Editing an antibody Fv against a DsrE family protein

The target is a DsrE family protein from Verrucomicrobiaceae, possibly a single domain of it: MQRSVIITRNGMGEGDPKLSLILLEKYLTSSLENDDIKDVYAFYNSGVKAPLENKNIYLLLEQVQSKGAEIYFCGTCLEFYGLAQDVNIGKIACMNDIRTVINNSRADFL

The starting Fv, numbered sequentially along its heavy (H:) and light (L:) chains, is: VH: EVQLVESGGGLVQPGGSLRLSCEASEIEKKPRSMNWVRQAPGKGLEWVSIINYLDPTKYADSVKGRFTISRDNSKNTMYLQMNSLRAEDTAVYYCARRHANEPFAFWGQGTLVTVSS VL: QSVLTQPPSVSAAPGQKVTISCSGSSSNIGAFSVSWYQQLPGTAPKLLIYDSSKRASGIPDRFSGSKSGTSATLGITGLQTGDEADYYCGTFDVSTRRTVFGGGTKLTVL

This is the structural model for those sequences.
């Protein structure tokens, strides 16, 4: 069964924005260090900002992709935040693609 | 309010080189993507290149391998190094960028590049 | 050849209305919002419409935009001689991850 990670906000968890980004950075670092990379990483809502406005998270996500993961960014969300031109890894996805990932995988929501 | 000013245009022979500059008058807390867009005489707009804060850069196929976009954030300045220039590169070159969710909200005045024997 | 197709020219008398079309595909206008730019003779382009239908700051309400399917339309009512300009549509193409423009439409006010 396909496994996925869904990043729905600018960081990991609700709370202090700076801490939320630190936690996402640590989550990805720990995943890489333990060779625990999921099949799909999908970003929507303010989640698209995390790797596209934060260099450390972007670099970690490059490593995740190099390990064979697919990375999706919500097109509607990218347009809302004006970040579509900043996408240089992964794919721009429609909501049907994201819904399909969620419905057909064991999804971890961060 | 952001103002963009291009410079470095001029007359150059085919095969020559030029470096264009685009200086921004205002500082944003987080740099956004900056673009070059060109317009040949009597023709429409053609997107040329983009640089974002988080590398990598992108280029139109017509200039790939010949043009290099870069920037110096300490000077709020973007550059376009144009090598191996051809007659079809003759155009007014604009720098442009978005403001919030408004794409290409800011444009410079343009700088003319003429490639002619 | 332009990715987005516009009529080369349109004309109407002062006080009249005109529409300018922009035709694209599912990977550009069908996927992302459309912007419109006015270029007066000898000047840089100026943003008129963004998000397909929203006016940029300082743009009078006689300028309007809409989008349906893979096509977009700029509407101009109460035409003035100062509206003589070239008009360009633009959007983002998700398949190439690049900005694309229409070929431009010359508006003549007779």
């Amino acid at each position: 069964m396909q496994r996925s990670v869904i990043i729905t906000r600018n960081g990991m968890g609700e709370g202090d924005p700076k801490l939320s980004l630190i936690l996402l950075e640590k989550y990805l670092t720990s995943s890489l260090e333990n060779d625990d990379i999921k099949d799909v990483y999908a970003f929507y809502n303010s989640g698209v900002k995390a790797p596209l406005e934060n260099k450390n998270i972007y670099l970690l996500l490059e490593q995740v992709q190099s390990k064979g993961a697919e990375i999706y960014f919500c097109g509607t969300c990218l347009e809302f935040y004006g970040l579509a031109q900043d996408v240089n890894i992964g794919k721009i996805a429609c909501m049907n693609d994201i819904r399909t990932v969620i419905n057909n995988s064991r999804a971890d929501f961060l | 309010e952001v103002q963009l000013v291009e410079s470095g245009g001029g007359l150059v022979q085919p095969g020559g080189s030029l470096r264009l500059s685009c200086e921004a008058s205002e500082i944003e807390k987080k740099p956004r993507s900056m673009n070059w867009v060109r317009q040949a005489p009597g023709k429409g707009l053609e997107w040329v290149s983009i640089i974002n804060y988080l590398d990598p850069t992108k280029y139109a196929d017509s200039v790939k391998g010949r043009f290099t976009i870069s920037r110096d954030n300490s000077k709020n300045t973007m550059y376009l190094q144009m090598n191996s220039l051809r007659a079809e590169d003759t155009a007014v070159y604009y720098c442009a960028r978005r403001h919030a969710n408004e794409p290409f909200a800011f444009w410079g005045q343009g700088t003319l590049v003429t490639v002619s024997s | 050849q332009s990715v987005l197709t516009q009529p080369p020219s349109v004309s109407a008398a002062p006080g009249q209305k005109v529409t300018i079309s922009c035709s694209g595909s599912s990977s550009n206008i069908g996927a992302f919002s459309v912007s419109w730019y006015q270029q007066l003779p000898g000047t840089a382009p100026k943003l008129l419409i963004y998000d397909s239908s929203k006016r940029a700051s300082g743009i009078p309400d006689r300028f309007s935009g809409s989008k349906s399917g893979t096509s977009a339309t700029l509407g101009i009512t109460g035409l003035q001689t100062g509206d003589e300009a070239d008009y360009y549509c633009g959007t983002f193409d998700v398949s190439t991850r690049r900005t694309v423009f229409g070929g431009g439409t010359k508006l003549t006010v007779l």

All structures and binding effects described here are computed predictions rather than measurements.

The first variant is H:K58Q + L:F32G + L:S33G. H:Lys58 hydrogen-bonds to the backbone of the target's Gln85 and Val87 (residues without a prefix always belong to the target). L:Phe32 rests against Gly75, Glu79 and Ala84, and L:Ser33 hydrogen-bonds to Glu79. The predicted verdict is a large loss, so the starting design remains the current lead. The variant finds no reliable binding pose. Stripping two side chains from CDR-L1 while removing a charge from CDR-H2 may weaken both ends of the interface, though no single edit can be blamed.

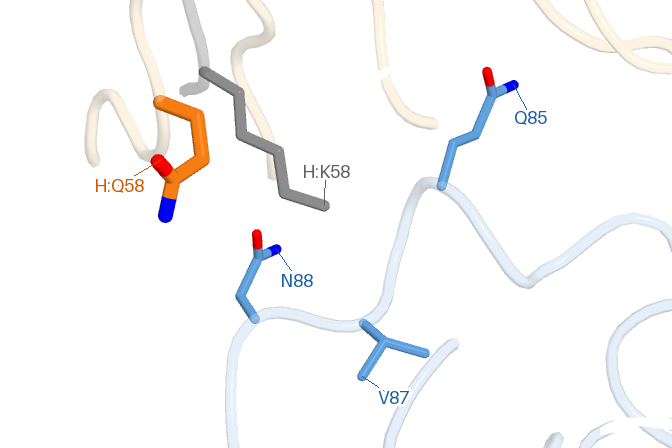
H:K58Q beside Gln85, Val87 and Asn88, with the old side chain in gray, the new one in orange and the target's residues in blue. Dashes in these pictures mark polar contacts in a single prediction; some don't hold up in repeat predictions, and the text doesn't count them.

Next comes H:N52F + L:F32N. H:Asn52 lies against Asp86, and L:Phe32 covers the patch around Glu79. With these edits, the binder is expected to bind far less tightly. Again the pose is uncertain. A ring may crowd Asp86, or asparagine may replace too little of the light chain's nonpolar surface.

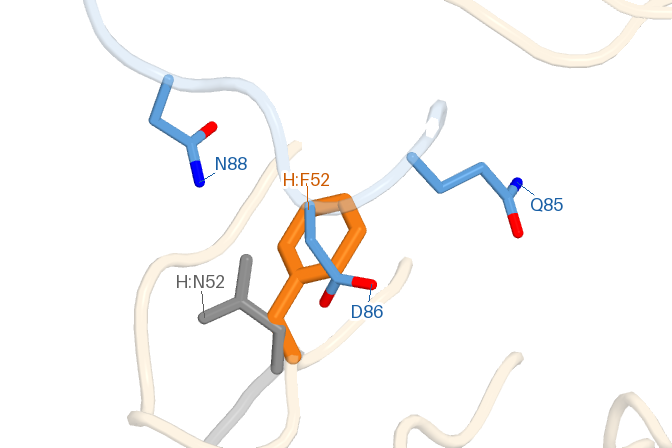
H:N52F near Gln85, Asp86 and Asn88, with the variant laid onto the earlier design's pose.

H:L54Y changes a CDR-H2 leucine that lies along Leu52, Glu53, Asn54 and Lys55. The binder with this edit is predicted to roughly match the current lead, which stays. The tyrosine touches Glu53 and Lys55 and hydrogen-bonds to the Glu53 backbone, but H:Arg32 loses its salt bridge to Glu53. The gains and losses probably cancel.

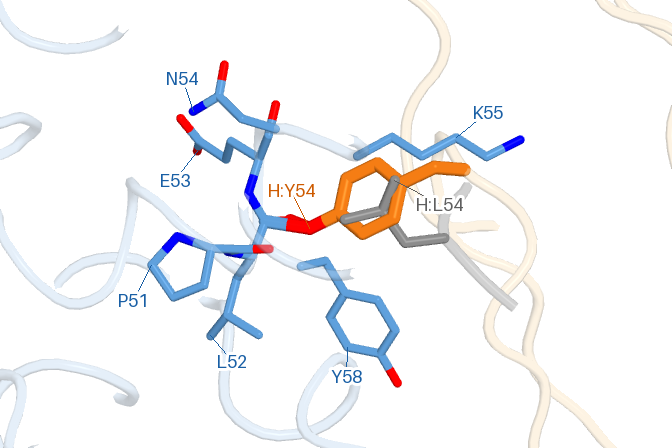
H:L54Y with Pro51 through Lys55 and Tyr58.

H:Y53R replaces the neighboring tyrosine, which has no steady contact with the target. After this edit, the binder is predicted to bind much more tightly, and it becomes the current lead. H:Arg53 forms a salt bridge with Glu53, while H:Arg32 gives up its own. H:Asp55 also pairs with Lys55, and H:Pro56 meets Tyr58. A long, positive side chain suits this acidic spot and appears to seat more of the loop against the target.

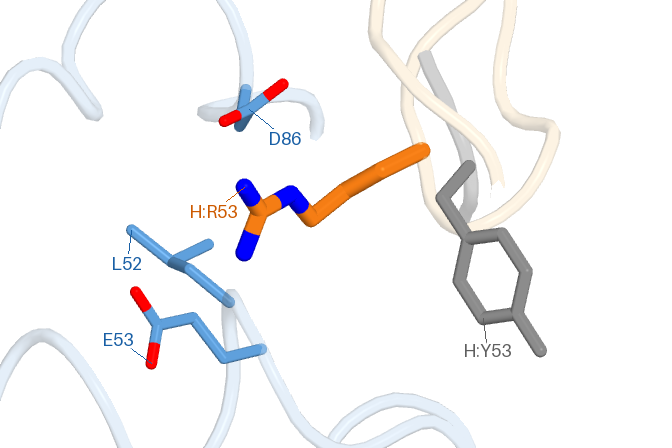
H:Y53R with Leu52, Glu53 and Asp86.

In H:K30E + H:D55G + L:F32M, the old residues have different roles. H:Lys30 makes no lasting contact, H:Asp55 holds the salt bridge to Lys55, and L:Phe32 touches Glu79 and Ala84. With these edits applied, predicted binding is enhanced, and all three carry forward. Neither new heavy-chain residue engages the target, and L:Met32 touches only Glu79. Elsewhere, H:Asn52 gains a hydrogen bond to the Gln85 backbone and H:Arg98 gains one to the Gly82 backbone. Glycine may let CDR-H2 settle more comfortably, but the credit belongs to the set. The Lys55 salt bridge seems dispensable.

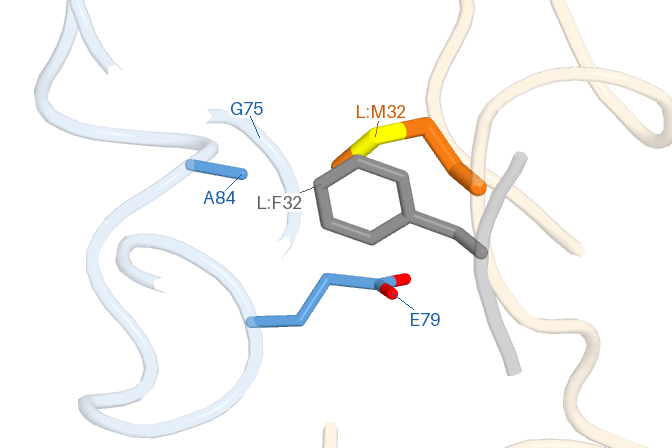
L:F32M with Gly75, Glu79 and Ala84.

H:P56D + H:K58E alters a proline touching Tyr58 and Asn88 and a lysine bonded to the Val87 backbone. The computed verdict is a large loss. H:Asp56 hydrogen-bonds to Tyr58 and H:Arg53 engages Asp86, but H:Glu58 finds no stable partner. H:Asn52 loses its bonds to Gln85 and Asp86, and H:Asn35 loses its bond to Gln85. Glutamate cannot donate a hydrogen bond to a backbone carbonyl as lysine can, and the added negative charge probably sits poorly beside an acidic surface.

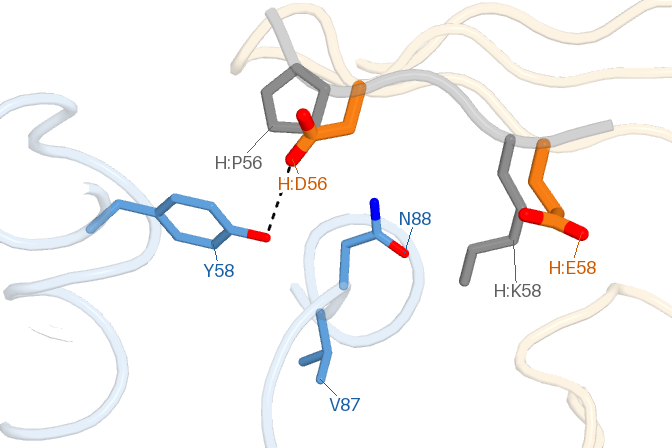
H:P56D + H:K58E with Tyr58, Val87 and Asn88.

H:L54R changes the leucine that now spans Leu52 through Lys55 and reaches Tyr58. With this edit, the binder is expected to bind much less tightly. The arginine hydrogen-bonds to the backbone of Leu52 and Asp86 but no longer touches Asn54 or Lys55. H:Pro56 comes away from Tyr58 and Asn88, and H:Asn52 loses its bond to Asn88. The new bonds seem to cost the loop its fit, so a charge that helps at one position need not help next door.

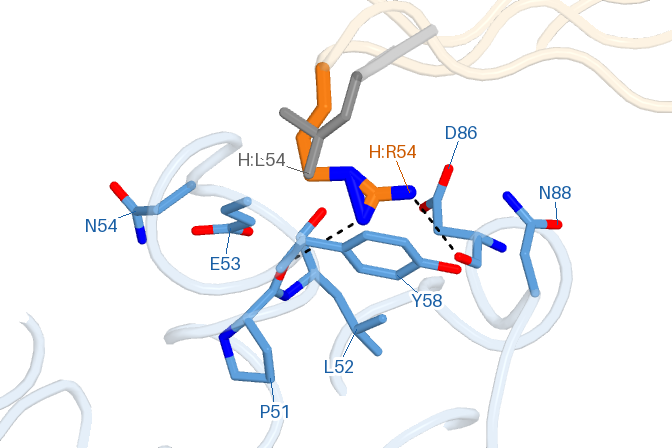
H:L54R with Leu52, Glu53, Tyr58, Asp86 and nearby residues.

H:R98L + L:R97K replaces an arginine in each CDR3. H:Arg98 hydrogen-bonds to the Gly82 backbone, while L:Arg97 touches Val87 and Ile89 and bonds to the backbone from Asn88 to Gly90. The binder with this pair is predicted to outbind the current lead and takes its place. H:Leu98 only grazes Gly82 and Gln85. L:Lys97 lies against Val87 and Asn88 and keeps the Gly90 bond, while L:Thr99 loses its bond to Gln85. With hydrogen bonds disappearing, the contacts do not explain the gain.

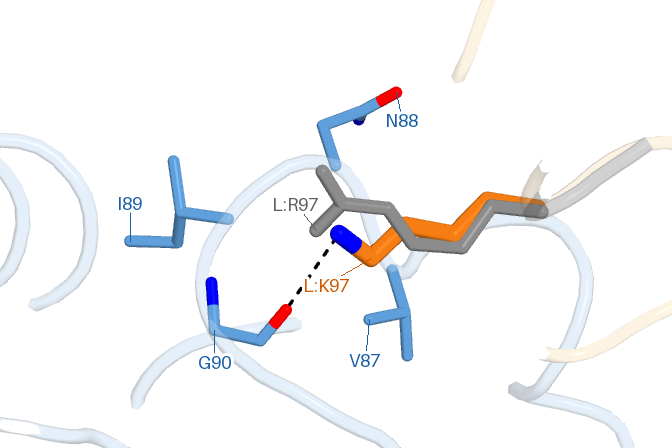
L:R97K with Val87, Asn88, Ile89 and Gly90.

The next variant is H:P56I + H:F104I + L:S33R. H:Pro56 rests against Tyr58, H:Phe104 brushes Gln85, and L:Ser33 bonds to Glu79 through both backbone and side chain. After these edits, the binder is predicted to bind more loosely. H:Ile56 touches Tyr58 and Asn88, H:Ile104 has no steady contact, and L:Arg33 forms a salt bridge with Glu79. However, H:Asn52 loses its bonds to Gln85 and Asn88. Removing the proline may reshape CDR-H2 enough to outweigh the salt bridge, although the edits cannot be separated.

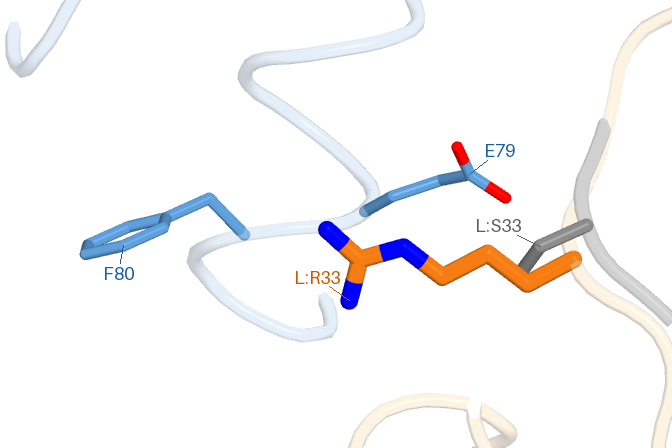
L:S33R with Glu79 and Phe80.

H:S33R + H:L54F + L:T99S changes a serine bonded to Asp86, the leucine along Leu52 through Lys55, and a threonine in faint contact with Gln85. With these edits applied, modelled binding is reduced. Yet each looks reasonable locally: H:Arg33 pairs with Asp86 and bonds to the Gly82 backbone, H:Phe54 keeps the leucine's partners, and L:Ser99 bonds to Gln85. H:Asn35 does lose its bond to Gln85, which hints at crowding by the arginine, but the contacts give no clear cause.

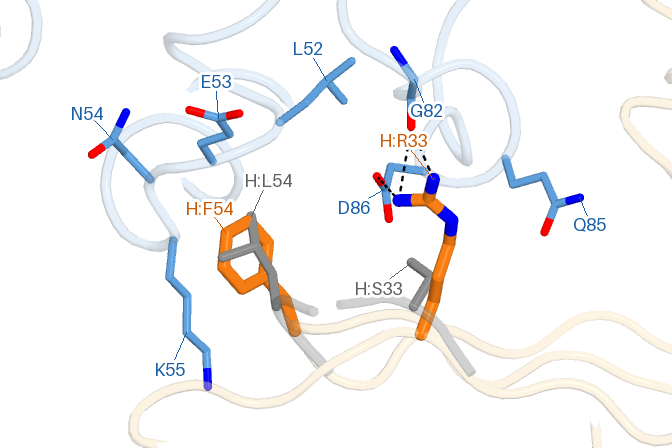
H:L54F + H:S33R with Leu52 through Lys55, Gly82, Gln85 and Asp86.

H:N52Y replaces the asparagine that sits against Asp86 and bonds to Asn88 and the Gln85 backbone. The predicted verdict is a large loss. The tyrosine touches Asp86 and Asn88 but makes neither hydrogen bond. H:Ile50 parts from Gln85, and H:Lys58 loses the Val87 backbone. New backbone bonds from H:Arg32, H:Ser33 and H:Asn101 do not compensate. The ring is probably too large for this site, which also fits the earlier variant containing H:N52F.

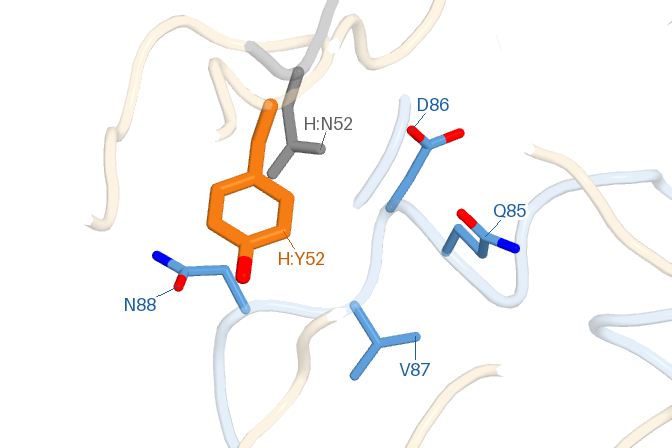
H:N52Y with Gln85, Asp86, Val87 and Asn88.

H:S33A + H:I50T + H:L54I changes the serine bonded to Asp86, an isoleucine against Gln85, and the leucine that reaches Tyr58. With these edits, the binder is expected to bind about as tightly, and the current lead stays. H:Ala33 and H:Thr50 make only slight contact, while H:Ile54 keeps most of the leucine's partners. H:Asn52 shifts its bonding to the Asp86 backbone, and the H:Thr57 backbone bonds to Asn88. Smaller side chains may leave room for such compensation.

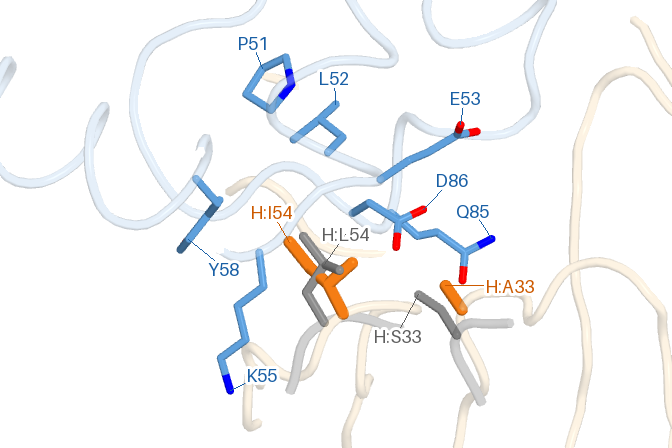
H:L54I + H:S33A with Leu52, Glu53, Lys55, Tyr58, Gln85 and Asp86.

In H:K58W + L:F92I, the old lysine bonds to the backbone of Gln85 and Val87, and the old phenylalanine covers Ala84, Gln85 and Ile92. The binder with this pair is predicted to underperform the current lead. H:Trp58 trades the backbone bonds for a bond to Asn88, and L:Ile92 no longer reaches the target's Ile92. Either change could account for the loss, despite L:Thr99 regaining its bond to Gln85.

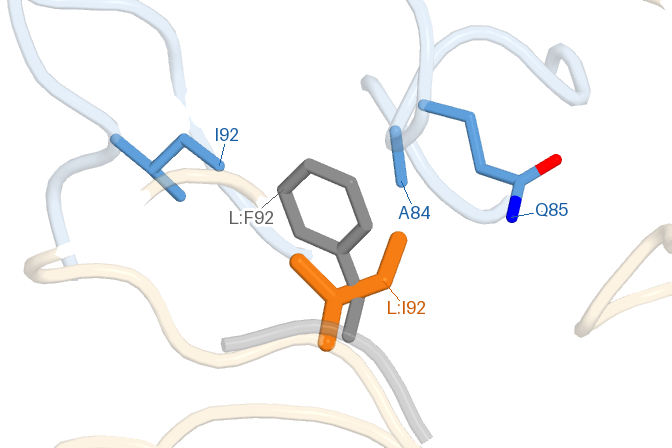
L:F92I with Ala84, Gln85 and Ile92.

H:N52S changes the asparagine that contacts Gln85, Asp86 and Asn88. After this edit, the binder is predicted to bind much as before, so the edit is not carried forward. Serine reproduces the asparagine's contacts, hydrogen bonds included, while H:Arg53 reaches Leu83 and H:Lys58 bonds to Asn88. Set beside the aromatic variants, this suggests that the position needs a small polar side chain rather than asparagine specifically.

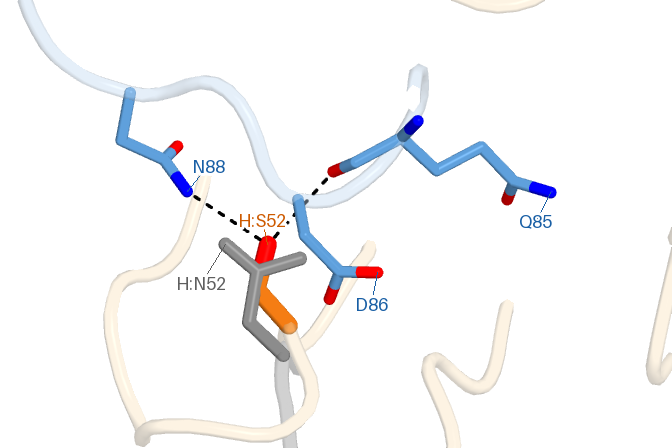
H:N52S with Gln85, Asp86 and Asn88.

L:M32L replaces the methionine resting against Glu79. With this edit applied, predicted binding is maintained, and methionine stays. The leucine touches Gly75 and Ile92 as well as Glu79. Either medium-sized nonpolar side chain seems adequate, and touching more residues brings no evident benefit.

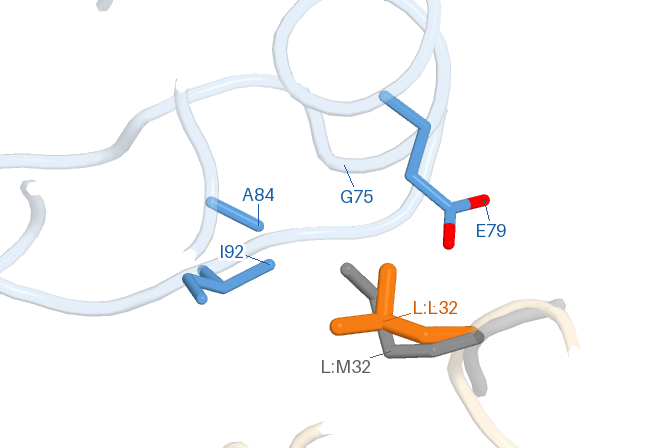
L:M32L with Gly75, Glu79, Ala84 and Ile92.

H:L54E + L:S33R + L:K97Y changes the leucine along Leu52 through Lys55, the serine bonded to Glu79, and the lysine bonded to the Gly90 backbone. The computed verdict is a large loss. No dependable pose emerges, so any cause is tentative. A glutamate beside the target's Glu53 could be repelled, and the bulkier light-chain residues could disturb their sites.

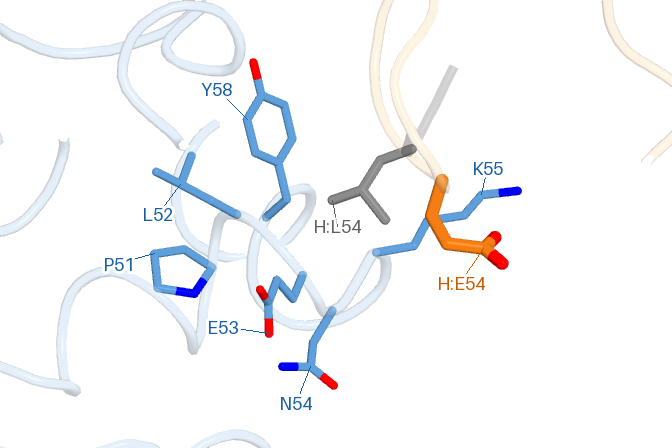
H:L54E with Pro51 through Lys55 and Tyr58.

H:N35Q + H:I50M + H:N52Y alters residues gathered around Gln85. H:Asn35 bonds to it, H:Ile50 leans against it, and H:Asn52 bonds to its backbone and to Asn88. With these edits, the binder is expected to bind far less tightly. H:Gln35 keeps its bond, but H:Met50 makes little contact and H:Tyr52 forms no hydrogen bonds. H:Lys58 and L:Lys97 both lose Val87, and H:Glu30 comes close to the like-charged Glu53. Since H:N52Y alone produces a large predicted loss, it is the likeliest cause.

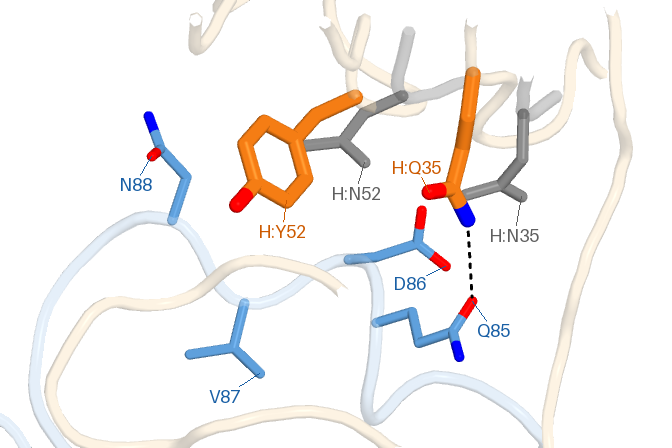
H:N52Y + H:N35Q with Gln85, Asp86, Val87 and Asn88.

The best design overall carries H:K30E + H:Y53R + H:D55G + H:R98L + L:F32M + L:R97K. It is predicted to bind far better than the start, through a confidently modelled interface.

Its sequence is: VH: EVQLVESGGGLVQPGGSLRLSCEASEIEKEPRSMNWVRQAPGKGLEWVSIINRLGPTKYADSVKGRFTISRDNSKNTMYLQMNSLRAEDTAVYYCARLHANEPFAFWGQGTLVTVSS VL: QSVLTQPPSVSAAPGQKVTISCSGSSSNIGAMSVSWYQQLPGTAPKLLIYDSSKRASGIPDRFSGSKSGTSATLGITGLQTGDEADYYCGTFDVSTKRTVFGGGTKLTVL

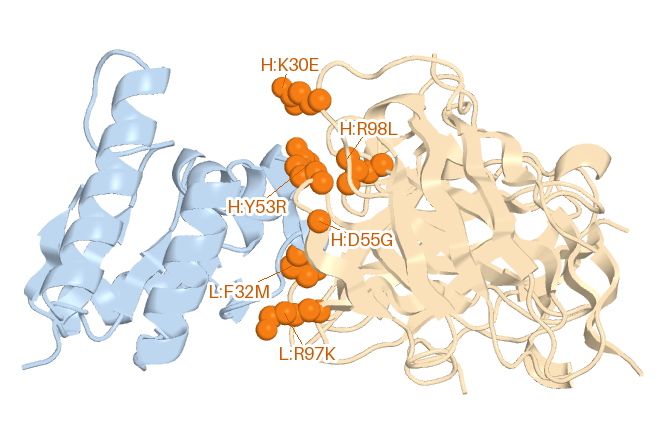
The whole final complex, with the target in pale blue, the binder in pale orange and the side chains that differ from the start as orange spheres.

The predictions favor a binder whose CDR-H2 fits closely between the target's Leu52 to Tyr58 stretch and its Gln85 to Asn88 stretch. The clearest preference is for H:Arg53, which pairs with both Glu53 and Asp86 in the final design. Beside it, H:52 needs a small polar residue, asparagine or serine, and H:54 suits an uncharged one with a broad nonpolar surface, such as leucine. H:Pro56 against Tyr58 and H:Lys58 at the Gln85 and Val87 backbone look worth keeping, although they are only ever changed alongside other edits.

On the light chain, the favored arrangement has methionine or leucine at L:32 and serine at L:33 against Glu79, phenylalanine at L:92 over Ala84, Gln85 and Ile92, and lysine at L:97 bonded to the Gly90 backbone. The predictions argue against an aromatic ring at H:52 and arginine at H:54, and less directly against acidic residues at H:54, H:56 or H:58. New salt bridges or hydrogen bonds appear to be a poor trade when they loosen the existing hold on Gln85 through Asn88.